# Fitting a nanobody to a small helical target

A lone glutamate sits among the leucines, isoleucines and lysines of this binding site, the only acidic side chain on a mostly helical surface. It belongs to a PD-(D/E)XK nuclease family transposase from Flavobacteriaceae, and the sequence here may be just one domain of that protein.

The target: MTYSMLEYSKMVLKKVSFDLKLFCKELEKAISRLMPEEIEELKDWLYQFITDKPELKQSLIYIKA

The starting binder, a 122-residue nanobody: QVQLQESGGGLVQPGGSLTLSCAASGYTYKSLMMGWFRQAPGKENEGVAAILVVLDLTTYADSVKGRFTISRDNAKDTVYLRMNSLKPEDTAIYYCASINRDRHTDDVDEYWGQGTQVTVSS

The predicted pose of the binder on its target:
Amino acid sequence: MTYSMLEYSKMVLKKVSFDLKLFCKELEKAISRLMPEEIEELKDWLYQFITDKPELKQSLIYIKA
Amino acid sequence: QVQLQESGGGLVQPGGSLTLSCAASGYTYKSLMMGWFRQAPGKENEGVAAILVVLDLTTYADSVKGRFTISRDNAKDTVYLRMNSLKPEDTAIYYCASINRDRHTDDVDEYWGQGTQVTVSS
């Protein structure tokens, strides 16, 4: 198991993906702790993660009033 | 307290274009996400487009991909939705929403505008 901050950040974002407010909060924290090249990798990963996870896409683009 | 105000809605013919804007006012510390949602008569609220602000990463509903573009003015807390090739099914009240970190409490809260009507009809 790697201890990289990038891999840890991905793990945390997966765990909170069903709560949009918490997801945004943890994303901000992750960005503050990563190097620029890690942020670019996180961005690529997140794009794919959102595309591959209908429930997260639903949370980001479908909110009941 | 953050207040969101939408503008730019109206009546337009099929195939037409509109640009919505959403201005944030009041006391904000940092926006984490801004987006557009819509509700058509008799339907549930659905997401249209969103920006994850810290990454400038955009996402779109499949029904609007290629036709709508979300953008943000980094110098202002203003988000835009450029809508091209409008169809009657795009008729809805469009709401701006924001998820912000509160300056006083450092809590994360969700804020909504009052909505602007978009009607696409001949």
């Amino acid at each position: 198991m790697t201890y990289s901050m990038l891999e840890y950040s991905k793990m945390v974002l997966k765990k909170v993906s069903f709560d949009l407010k918490l997801f945004c909060k943890e994303l901000e924290k992750a960005i503050s702790r990563l190097m620029p090249e890690e942020i670019e990798e996180l961005k690529d990963w997140l794009y794919q993660f959102i595309t591959d996870k209908p429930e997260l896409k639903q949370s980001l683009i479908y909110i009941k009033a | 307290q953050v207040q969101l105000q939408e503008s730019g809605g109206g009546l337009v013919q099929p195939g037409g274009s509109l640009t919505l804007s959403c201005a944030a006012s009041g006391y904000t510390y940092k926006s984490l996400m801004m987006g557009w949602f819509r509700q058509a008569p008799g339907k549930e609220n659905e997401g249209v487009a969103a920006i994850l602000v810290v990454l400038d990463l955009t996402t779109y509903a499949d029904s609007v991909k290629g036709r709508f573009t979300i953008s943000r003015d980094n110098a202002k807390d203003t988000v835009y939705l450029r809508m091209n090739s409008l169809k009657p099914e795009d008729t809805a009240i469009y709401y701006c929403a924001s998820i912000n970190r509160d300056r006083h409490t450092d809590d994360v809260d969700e804020y909504w505008g009052q909505g602007t009507q978009v009607t696409v009809s001949s």

Numbering runs sequentially along each chain and follows no antibody scheme. Every structure and binding outcome here is predicted, not measured. Each round edits the working design, the best so far, and its edits carry forward only if predicted binding improves.

## CDR3 and the target's surface

Q: Does A97Y improve binding over the starting design?

A: Yes, predicted binding improves. The binder's Ala97, at the base of the CDR3 loop, has no steady contact, whereas tyrosine just reaches the target's Leu60, Ile61 and Tyr62. The larger side chain may fill a gap, though nearby framework contacts also rearrange. A97Y enters the working design.

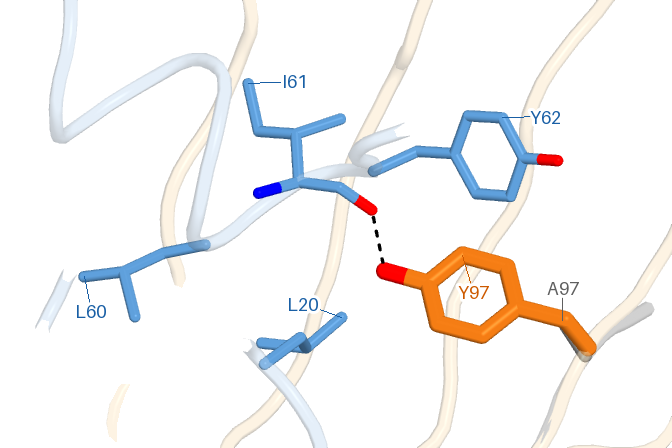
A97Y, with the old side chain in gray, the new one in orange, and target Leu20, Leu60, Ile61 and Tyr62 in blue. Here and below, any dashes link polar atoms that lie close in one sampled model; only those that persist from model to model count as bonds in the text.

Q: Does the I99M variant bind more tightly than the working design?

A: No, it is predicted to bind less tightly. Methionine keeps this CDR3 position against the target's Leu20 and Cys24 and adds Lys21, but the binder's Met33 loses target Cys24 and Leu60. The longer chain may disturb neighboring packing.

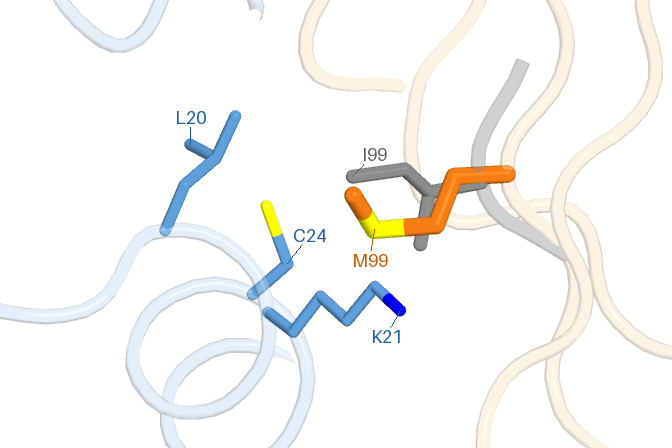
I99M beside target Leu20, Lys21 and Cys24.

## CDR1 and CDR2 along the helices

Q: How does binding shift, if at all, with L32F+L55P?

A: It shifts sharply downward in the prediction. The binder's Leu32 in CDR1 normally rests on target Cys24 and Glu28. Its Leu55 in CDR2 meets target Leu27, Ile31 and Lys43, with a backbone hydrogen bond to that lysine. The variant cannot be placed reliably, so its contacts are unknown. A bulky ring or a backbone constrained by proline could be responsible.

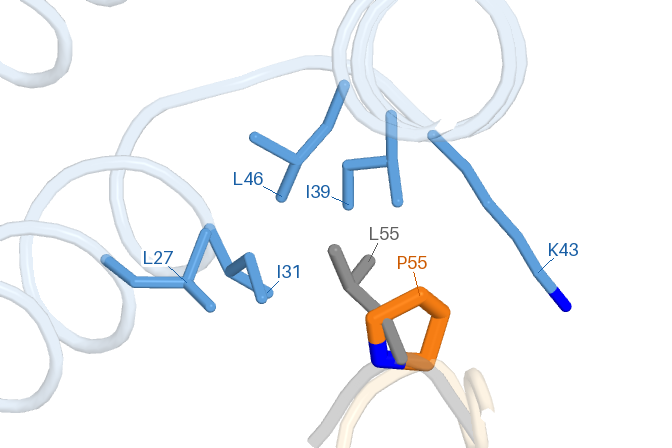
L55P, laid onto the earlier design's pose, near target Leu27, Ile31, Ile39, Lys43 and Leu46.

Q: If we swap in M33L+L55I, does the binder hold on any differently?

A: Yes, it is predicted to hold on far better. In CDR1, Leu33 keeps methionine's target partners, Leu20, Cys24 and Leu60. The binder's Ile55 gives up the backbone hydrogen bond but extends its packing to target Ile39 and Leu42. A closer hydrophobic fit seems plausible, though neither edit can be credited alone. Both carry forward.

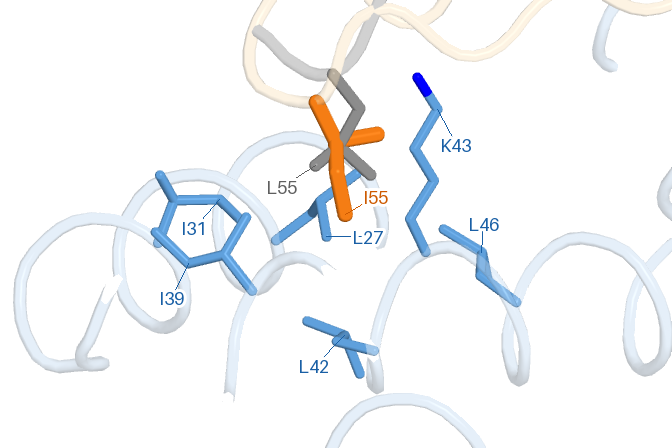
L55I among target Leu27, Ile31, Ile39, Leu42, Lys43 and Leu46.

Q: Would one anticipate weaker binding with T28G?

A: No, better binding is predicted. Neither threonine nor glycine at this CDR1 position has a steady target contact, so contacts don't explain the gain. Glycine might let the loop settle more comfortably. T28G joins the working design.

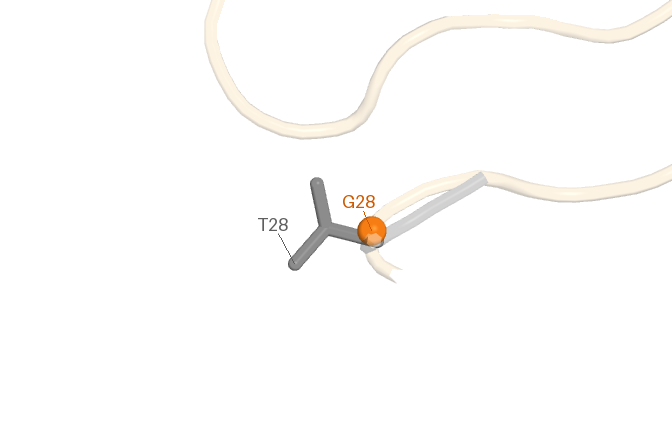
T28G, with no target residue close enough to draw.

## From CDR3's charged residues to its base

Q: Should I expect R101K to boost binding?

A: No, expect a large decline. The binder's Arg101 both lies against the target's glutamate, Glu28, and forms a salt bridge with it. Lysine keeps the bridge but loses the packing, and the binder's Trp112 drops a hydrogen bond to the backbone of target Ile63. Positive charge alone is apparently not enough.

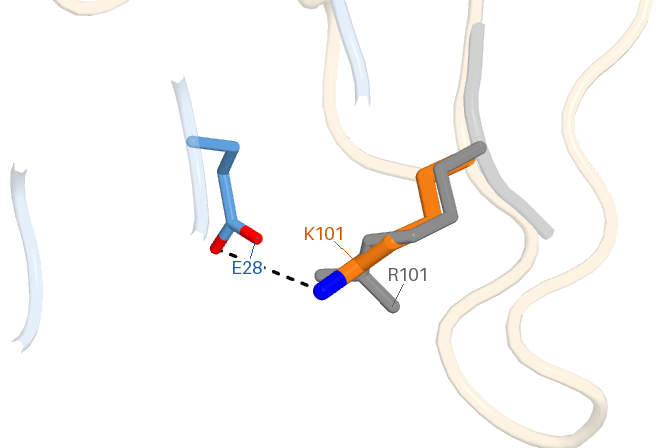
R101K beside target Glu28.

Q: Does Y97G improve on the working design?

A: No, predicted binding declines. By now the binder's Tyr97 hydrogen-bonds to the backbone of target Leu60 and Ile61 and packs against Ile61 and Ile63. Glycine, with no side chain, only brushes Ile63, which probably explains the loss.

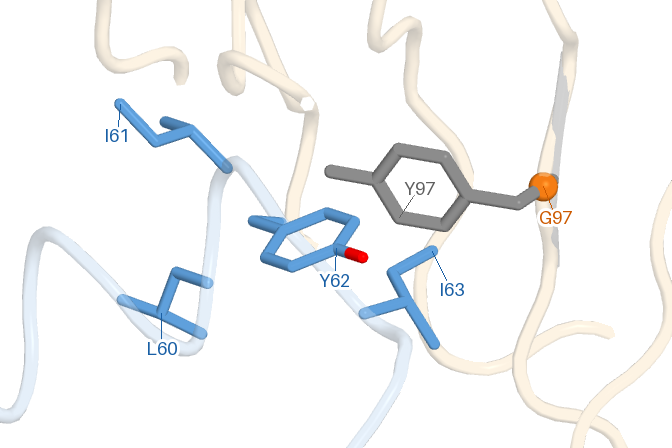
Y97G beside target Leu60, Ile61, Tyr62 and Ile63.

Q: Does the E110T variant bind more tightly?

A: No, about as tightly, by prediction. In CDR3, Glu110 leans on target Lys21 and Ile63 without forming a salt bridge. The shorter threonine keeps only Ile63, suggesting that the lysine contact adds little. The working design retains Glu110.

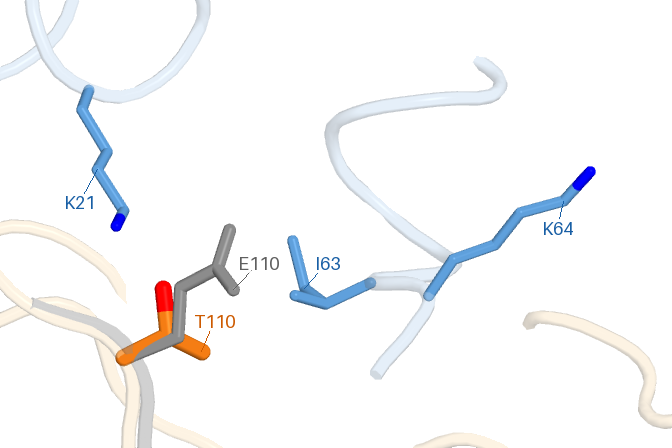
E110T near target Lys21, Ile63 and Lys64.

Q: How does binding shift, if at all, with D56T+Y97L?

A: Predicted binding shifts steeply downward. In CDR2, Thr56 preserves aspartate's backbone hydrogen bond to target Lys43. The binder's Leu97 still meets target Ile63, but it has no hydroxyl and loses tyrosine's hydrogen bonds, along with the packing against Ile61. That points toward Y97L, although the pair isn't separated.

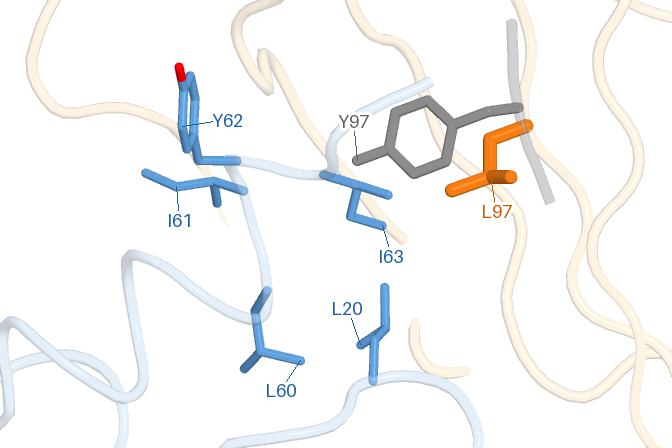
Y97L beside target Leu20, Leu60, Ile61, Tyr62 and Ile63.

## Around the target's Cys24 and Glu28

Q: If we swap in L33I, does the binder's hold change?

A: Yes, it loses much of its predicted hold. Isoleucine meets the same target residues as leucine: Leu20, Cys24 and Leu60. Elsewhere, hydrogen bonds from binder Asn45 to target Tyr62 and from binder Tyr97 to target Ile61 disappear. Branching closer to the backbone may nudge the surrounding interface out of place.

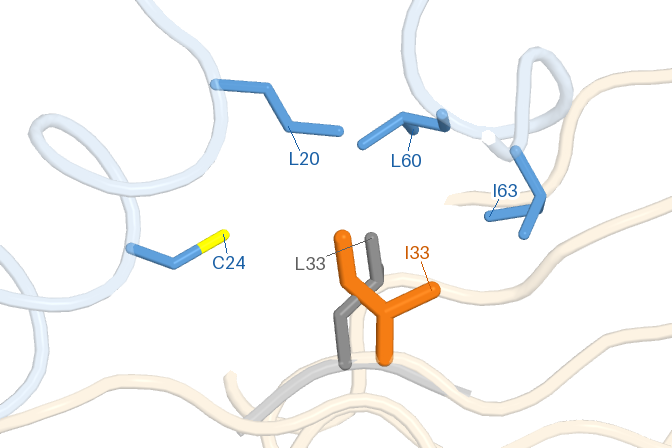
L33I among target Leu20, Cys24, Leu60 and Ile63.

Q: Would one anticipate V54L+R101L binding less well?

A: Yes, much weaker binding is predicted. In CDR2, Val54 touches target Leu27, Glu28 and Ile31, and leucine loses the first of these. The binder's Leu101 still touches Glu28 but cannot form a salt bridge. Its Ile55 also lets go of target Leu27, Ile39 and Leu42, so both packing and charge may contribute.

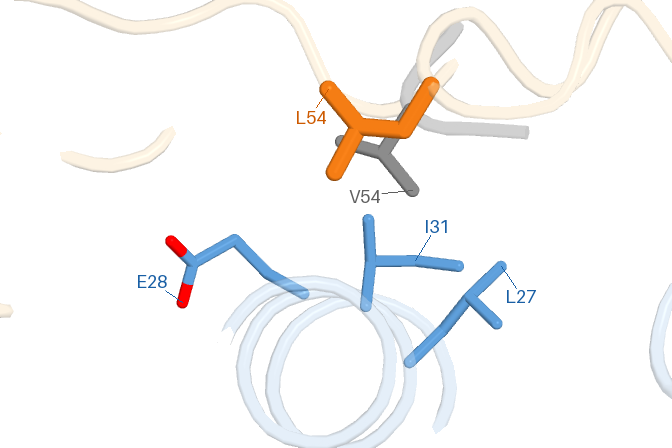
V54L beside target Leu27, Glu28 and Ile31.

Q: Should I expect a boost from V54L+V108F?

A: No, expect a steep decline. The binder's Leu54 keeps only target Glu28. In CDR3, Phe108 adds target Cys24 to valine's partners, Lys21 and Lys25, while the binder's Leu33 loses that cysteine. Crowding is a possible cause, but either enlarged side chain could produce it.

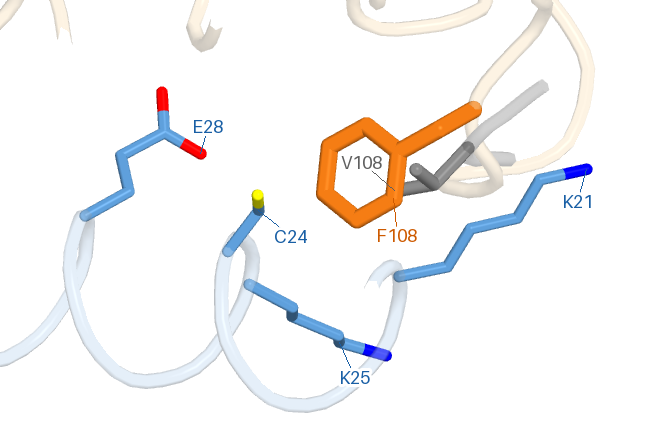
V108F beside target Lys21, Cys24, Lys25 and Glu28.

Q: Does K30I+R101E improve binding?

A: No, modelled binding declines. In CDR1, Lys30 only grazes target Glu28, and isoleucine makes no lasting contact. The binder's Glu101 replaces arginine's salt bridge with a negative charge near Glu28. Repulsion is plausible, though this round doesn't isolate it.

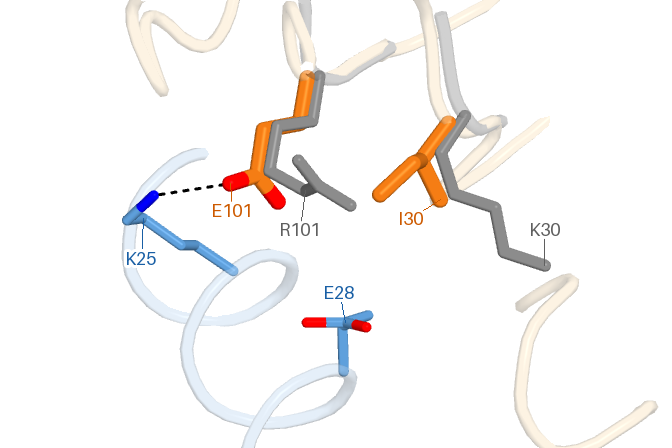
R101E and K30I with target Lys25 and Glu28.

## CDR2 and CDR3 across the site

Q: Does the Y97A variant bind more tightly than the working design?

A: No, far less tightly, according to the prediction. Restoring alanine trades tyrosine's hydrogen bonds and packing for a glancing touch on target Ile63. This supports the value of tyrosine here, though the contacts don't clearly explain why alanine costs more than glycine.

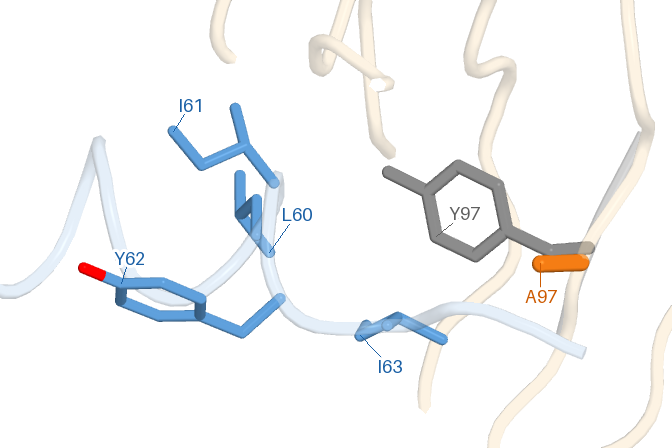
Y97A beside target Leu60, Ile61, Tyr62 and Ile63.

Q: How does binding shift, if at all, with V54G+D106G?

A: Computed binding shifts downward. The binder's Gly54 abandons valine's packing against target Leu27 and Glu28 and only skims Ile31. In CDR3, Gly106 keeps aspartate's backbone hydrogen bond to target Lys25, which needs no side chain. Lost packing is the likelier cause, but neither edit is tested alone.

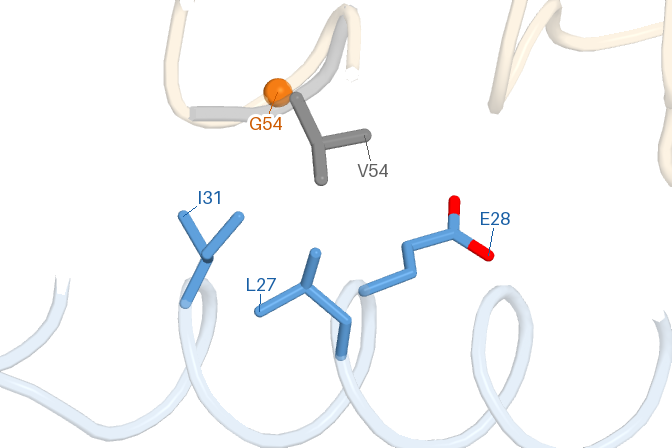
V54G beside target Leu27, Glu28 and Ile31.

Q: If we swap in L52V+I99V, does the binder hold on differently?

A: Yes, its predicted hold weakens greatly. In CDR2, Leu52 spans target Leu27 and Leu60, whereas valine scarcely reaches Leu27. The binder's Val99 keeps target Leu20 but exchanges Ile63 for Lys21 and Cys24. Trimming both side chains may loosen the hydrophobic center, where binder Leu33 also loses target Leu20 and Leu60.

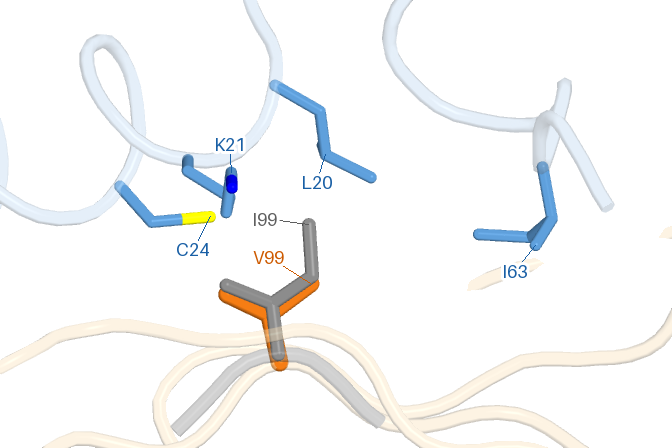
I99V among target Leu20, Lys21, Cys24 and Ile63.

Q: Would one anticipate weaker binding from R101L alone?

A: Yes, weaker binding is predicted. Leucine loses both of arginine's interactions with target Glu28. The binder's Lys30 forms a salt bridge there instead, apparently without making up the difference. The contacts don't explain why R101K, which keeps the charge, suffers more.

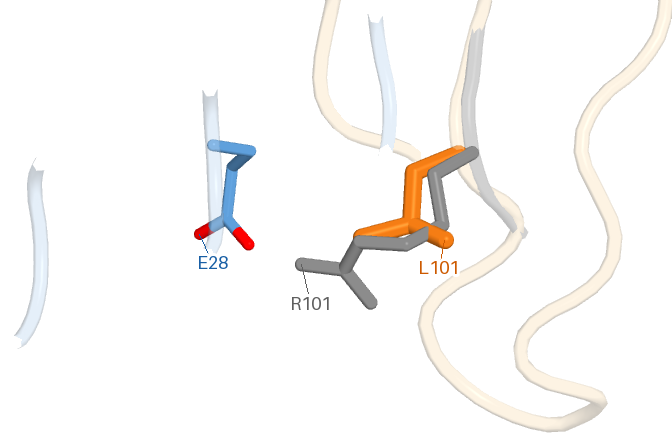
R101L beside target Glu28.

## The whole interface

The best design carries T28G+M33L+L55I+A97Y. It is predicted to bind far better than the start, and its interface is modelled with confidence.

Its sequence: QVQLQESGGGLVQPGGSLTLSCAASGYGYKSLLMGWFRQAPGKENEGVAAILVVIDLTTYADSVKGRFTISRDNAKDTVYLRMNSLKPEDTAIYYCYSINRDRHTDDVDEYWGQGTQVTVSS

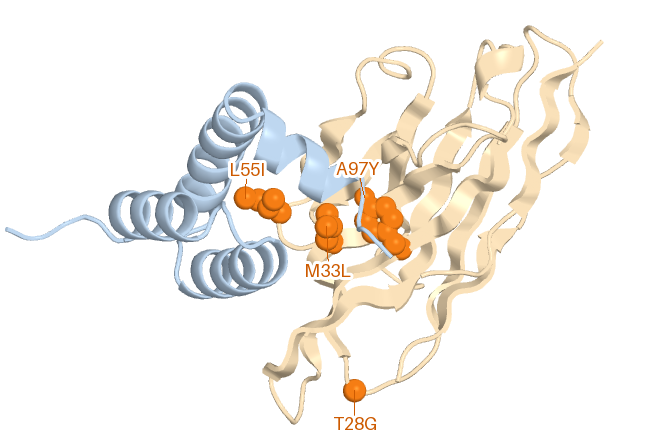
The final complex, with the target in pale blue, the binder in pale orange and the side chains that differ from the start as orange spheres.

The predictions favor closely fitted aliphatic side chains against the target's helices. The binder's Leu33 and Ile99 share target Leu20, while its Leu52, Val54 and Ile55 gather around target Leu27, with Ile55 reaching on to Ile39 and Leu42. Off the contact surface, glycine is favored over threonine at binder position 28.

They also favor residues that combine packing with polar bonds: tyrosine at binder position 97 for the backbone near the target's C-terminus, and arginine at 101 for target Glu28. Binder position 110 is more forgiving and accepts threonine.

For predicted binding, avoid replacing that tyrosine or arginine, placing an acid beside target Glu28, or assuming that similar hydrophobic residues are interchangeable. At binder position 33, even moving a methyl branch carries a large predicted cost.